Q: The target is a DUF2442 domain-containing protein from Pedobacter, possibly just one domain of it: MGKIEEPWEPFDIQVLIEGKWERLLVIPDREEPKYELFDQQTSVGLVWPEKTAQGKVWCAEGLIAKALVDQAGEQIDQYYLNKPE

The starting binder is a nanobody, numbered sequentially rather than by an antibody scheme: QVQLVESGGGLVQAGGSLRLSCAASGRGFRLIMMGWFRQAPGKERDIVAAILIRSGIAYYADSVKGRFTISRDNAKNTVYLQMNSLKPEDTAVYYCNAPVLDTVTNRFVLSWGQGTQVTVSS

Where do they meet?

A: The site combines a helical face, including target D70, Q71, E74, Q75, Q78, Y79 and N82, with strand residues I13, Q14, L16 and W21. The nanobody brings all three CDR loops and part of its framework. Every structure and outcome here is computed, not measured.

Q: What does T103V do in the binder's CDR3?

A: Predicted affinity is essentially unchanged, so threonine stays. Both residues touch target N82 and hydrogen-bond to it through their backbone, suggesting that the hydroxyl adds little.

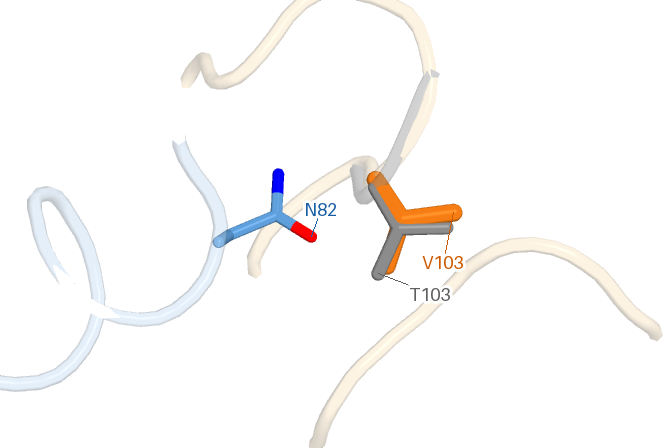
T103V beside target N82, with the old side chain gray, the new one orange and target residues blue. In every panel, a dashed line is a polar contact in that particular model; the discussion ignores those that don't recur across predictions.

Q: What about L52Y, R54S and I57R in CDR2?

A: Predicted affinity falls sharply, and the variant is dropped. The original side chains lie against target D70, Q71 and E74. The new complex cannot be modelled reliably, so the cause is unclear.

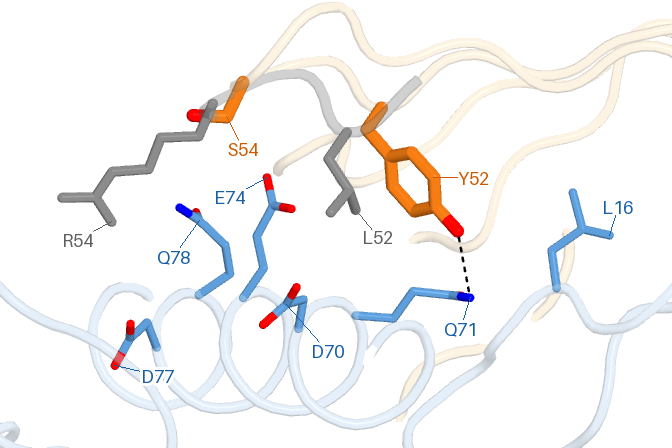
L52Y and R54S near target D70, Q71 and E74.

Q: And R30M in CDR1?

A: Predicted affinity falls, so arginine stays. It hydrogen-bonds to target Q78, which methionine only grazes. Losing that bond with no contact to replace it probably explains the drop.

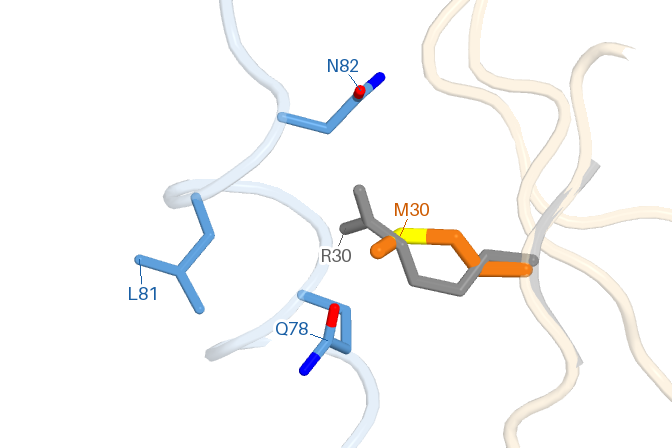
R30M near target Q78, L81 and N82.

Q: How does S55H fare in CDR2?

A: Predicted affinity rises, making this the working design. Serine scarcely reaches target E74, whereas histidine hydrogen-bonds to it, and binder R54 gains a salt bridge to the same glutamate. That carboxylate seems to welcome donors and positive charge.

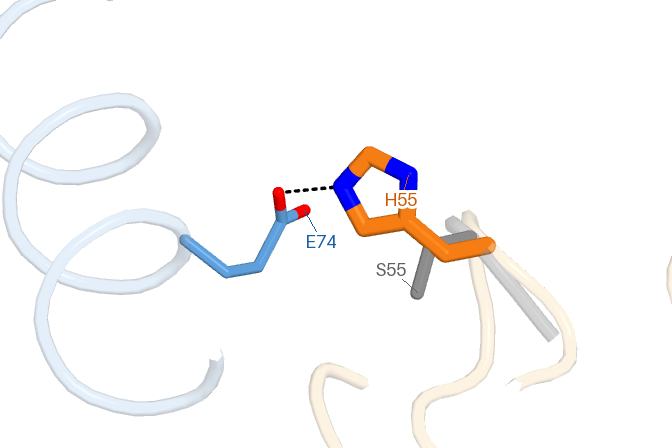
S55H beside target E74.

Q: What follows from I53T and I57V in CDR2, with N106R in CDR3?

A: Predicted affinity falls, and none is kept. Binder position 53 stays clear of the target, and valine loses isoleucine's faint touch on target D70. Arginine keeps asparagine's bond to the target Y79 backbone and adds a salt bridge to target E5. However, binder R30, Y59 and N97 lose their hydrogen bonds to target Q78, D70 and W21, which may outweigh the gains.

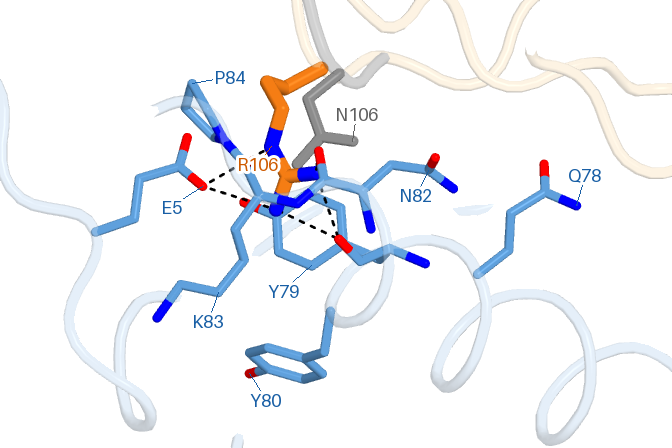
N106R among target E5, Y79, N82, K83 and P84.

Q: How about M33H in CDR1, with L52Y and Y59S?

A: There is a large fall in predicted affinity, so the working design stands. Binder M33 normally rests against target L16, W21 and Q71, while L52 and Y59 both meet target D70. With the variant's placement uncertain, no substitution can be singled out.

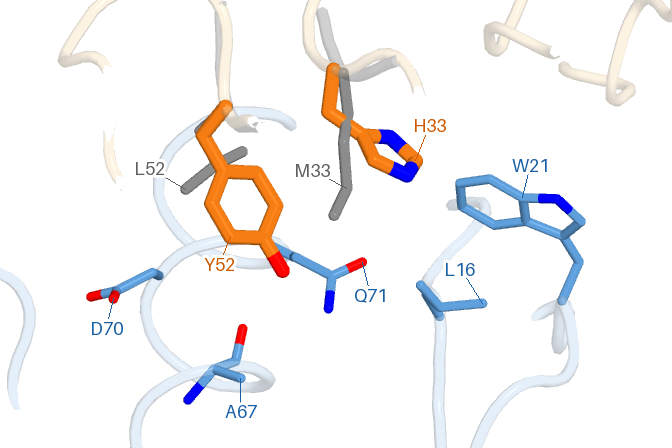
M33H and L52Y laid onto the earlier pose, near target L16, W21, D70 and Q71.

Q: And T103Y, R107P and L110Y, all in CDR3?

A: Predicted affinity falls steeply, and they are discarded. Binder Y103 trades threonine's bond to target N82 for one to the target Q78 backbone, while position 107 remains out of contact. Y110 keeps target W21 but loses Q14, and binder L101 leaves target Q78 and N82. Bulkier rings and a rigid proline may distort the loop.

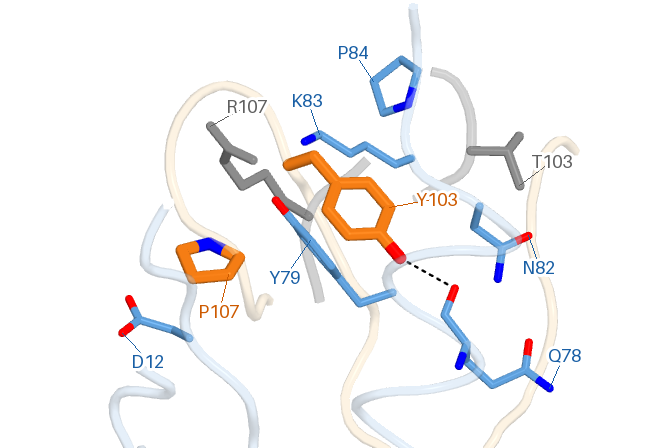
T103Y and R107P near target Q78, Y79 and N82, with the old binder laid onto the new pose.

Q: What happens with H55G, P99M and T103N?

A: Predicted affinity rises, and all three enter the working design. Proline at binder 99 touches only target W21, but the longer methionine also reaches Q14 and Q75. Binder N103 still bonds to target N82. Glycine gives up histidine's bond to target E74, though binder R54 keeps its salt bridge. Methionine's reach is a plausible cause, but it is not tested alone.

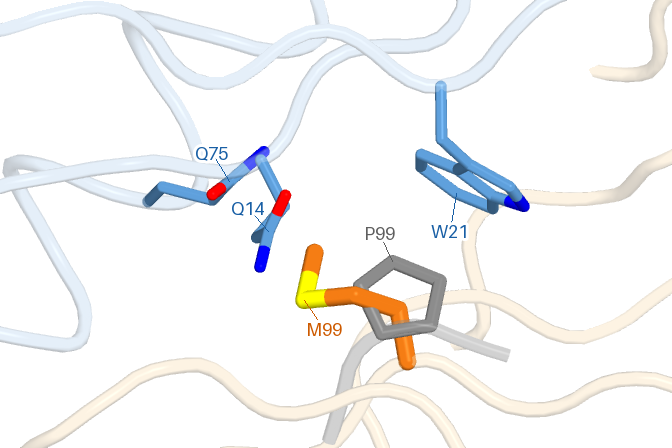
P99M among target Q14, W21 and Q75.

Q: What do L52I, R54L and F108S do?

A: They lower predicted affinity and are left out. Isoleucine keeps leucine's contacts and adds target Q71, but binder L54 cannot make arginine's salt bridges to target E74 and D77. Serine bonds to target Q14 while abandoning the ring's contacts with target I13, Q75 and Y79. Either loss could matter.

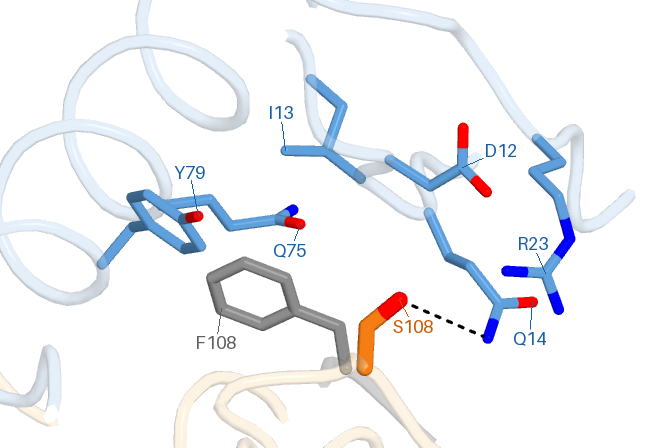
F108S near target I13, Q14, Q75 and Y79.

Q: What about M33N, R54Y and L101S?

A: Predicted affinity falls a long way, and the variant is rejected. Its binding geometry is unresolved. The substitutions remove the methionine by target W21, the charge facing target E74 and the leucine against target Q78 and N82, so several supports may go at once.

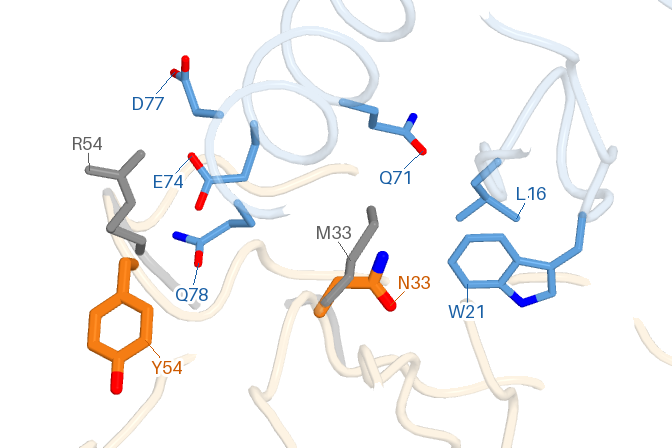
R54Y and M33N laid onto the earlier pose, near target W21, Q71, E74 and D77.

Q: And R30Q, L52R and L110F?

A: Predicted affinity falls heavily, so nothing carries forward. The original residues contact target Q78, D70 and E74, and W21, respectively. Arginine might seem suited to those acidic neighbours, but no trustworthy complex emerges to show any pairing.

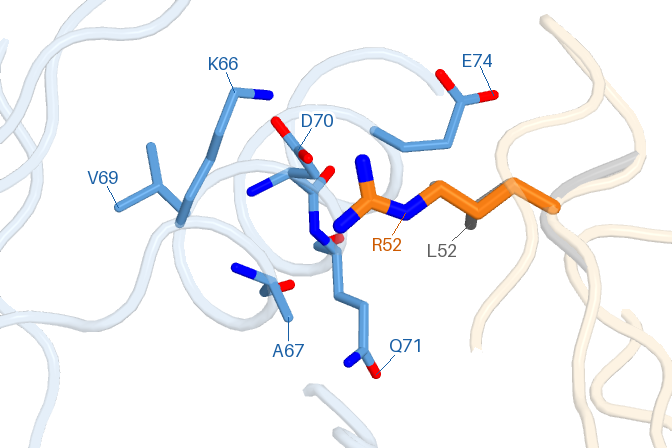
L52R laid onto the earlier pose, near target D70, Q71 and E74.

Q: How do R30I, A50Y and F108Y compare?

A: Predicted affinity holds about level, and the working design is retained. Binder Y50 reaches further than alanine, meeting target L16 and bonding to Q71. Y108's hydroxyl allows bonds to the backbone of target Q75 and Y79. I30 swaps the bond to target Q78 for contact with N82, and binder L52, I57 and N103 lose contacts. Gains and losses apparently cancel.

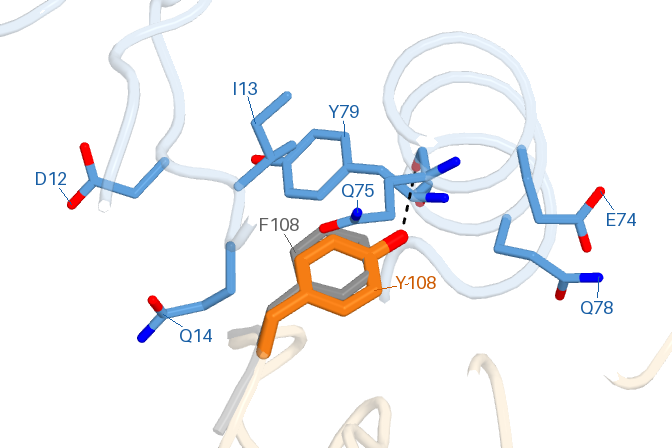
F108Y among target I13, Q14, Q75 and Y79.

Q: What comes of M33Y, Y59D and F108H?

A: A large fall in predicted affinity rules them out, and no dependable pose is found. Tyrosine may crowd methionine's place by target W21, aspartate may repel target D70, and histidine is more polar than the phenylalanine against target I13. These remain guesses.

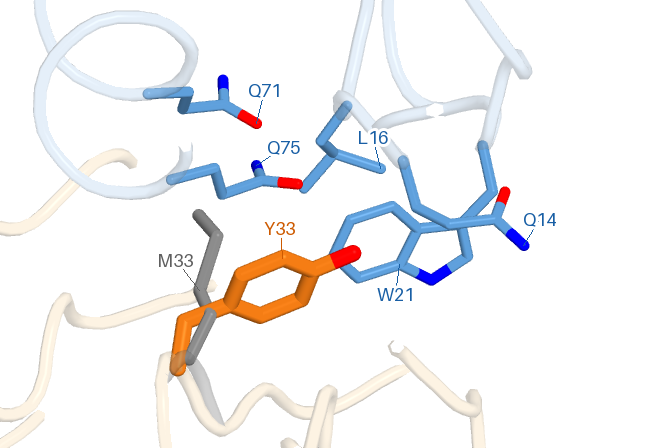
M33Y laid onto the earlier pose, near target L16, W21 and Q71.

Q: And N97Y, M99E and F108H in CDR3?

A: Predicted affinity falls sharply, and these too are dropped. The nanobody shifts to a different pose, where binder E99 sits near the like charge of target E36, and H108 touches target E36 and F38. Binder positions 97 and 99 both leave target W21, suggesting that the original residues help seat the loop.

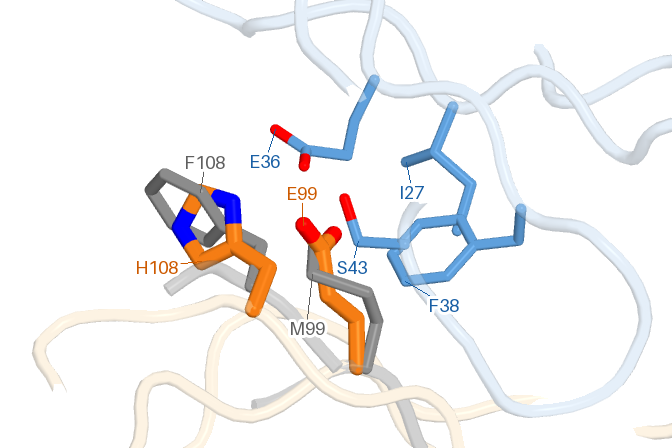
F108H and M99E near target I27, E36 and F38, with the old binder laid onto the new pose.

Q: What about M33A, N103F and L110R?

A: They bring a steep fall in predicted affinity and are not adopted. Binder R110 gains a bond to target Q14, but F103 cannot make asparagine's bond to target N82. The short alanine keeps target W21 while losing L16 and Q71, and binder L52 leaves the helix. The interface probably fits less snugly.

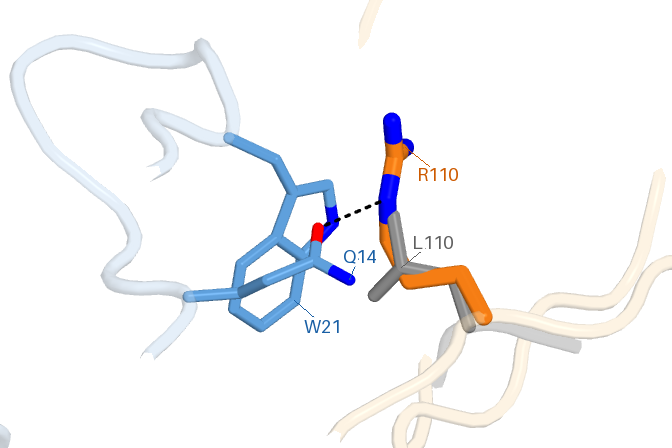
L110R beside target Q14 and W21.

Q: How do L101F, N103H and L110Y fare?

A: Predicted affinity falls far below that of the working design, which stays. Rings replace smaller side chains facing target Q78, N82 and W21. Crowding is possible, but the modelled arrangement is too uncertain to say.

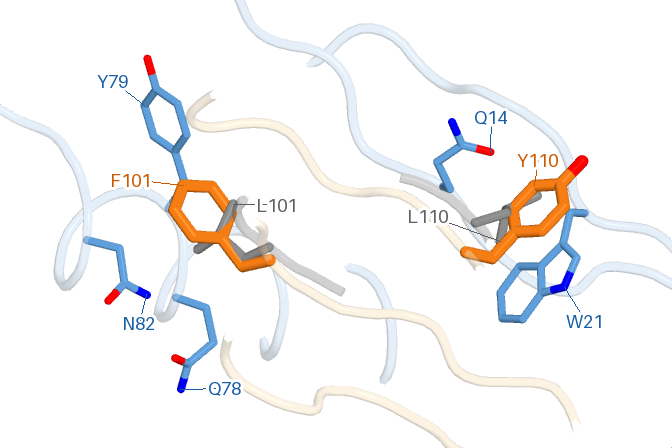
L101F and L110Y near target Q14, W21, Q78 and N82.

Q: And R30E, M99N and N106H?

A: Predicted affinity rises, and all three are kept. Binder N99 retains methionine's contacts with target Q14 and W21, and its amide bonds to the target Q14 backbone and to Q75. H106 bonds to the backbone of target Y79 and N82 and adds contact with K83. E30 trades the bond to target Q78 for contact with N82, while binder N103 loses its bond there. The new polar pairings may drive the gain, though the credit cannot be divided.

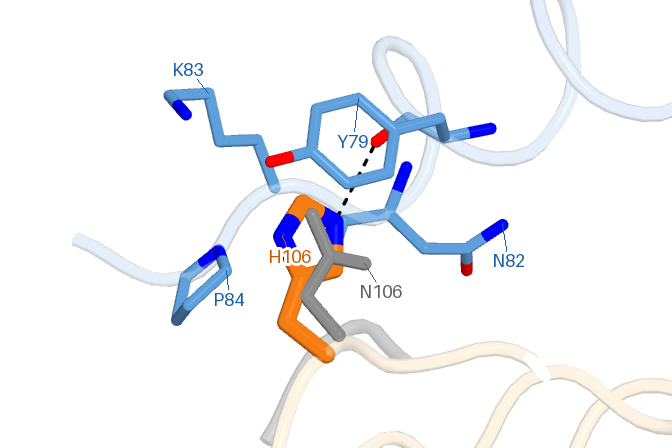
N106H among target Y79, N82, K83 and P84.

Q: Which design is best overall?

A: That one, with a confidently modelled interface and predicted affinity far above the start. It carries R30E, S55G, P99N, T103N and N106H.

Its sequence is: QVQLVESGGGLVQAGGSLRLSCAASGRGFELIMMGWFRQAPGKERDIVAAILIRGGIAYYADSVKGRFTISRDNAKNTVYLQMNSLKPEDTAVYYCNANVLDNVTHRFVLSWGQGTQVTVSS

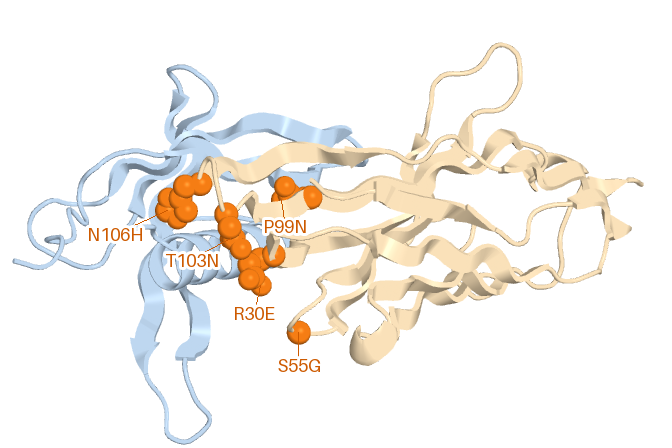
The final complex, with the target pale blue, the binder pale orange and side chains that differ from the start as orange spheres.

Q: What does this target want from a binder?

A: The predictions favor a largely nonpolar cradle for target W21, built from binder M33, F37 and L110, with a hydrogen bond from N97. Along the helix, they favor leucines at binder 52 and 101, an aromatic at 108 against target I13, Q75 and Y79, and a positive charge at 54 facing target E74. The best design adds a small amide at binder 99, linking target Q14 and Q75, and a histidine at 106 bonded to the target backbone. Binder positions 30, 55 and 103 accept more than one kind of side chain.

They disfavor replacing binder M33 or L110, putting tyrosine or arginine at 52, and removing the charge at 54, although these changes appear only alongside others. Above all, avoid gaining one new bond at the expense of several established contacts.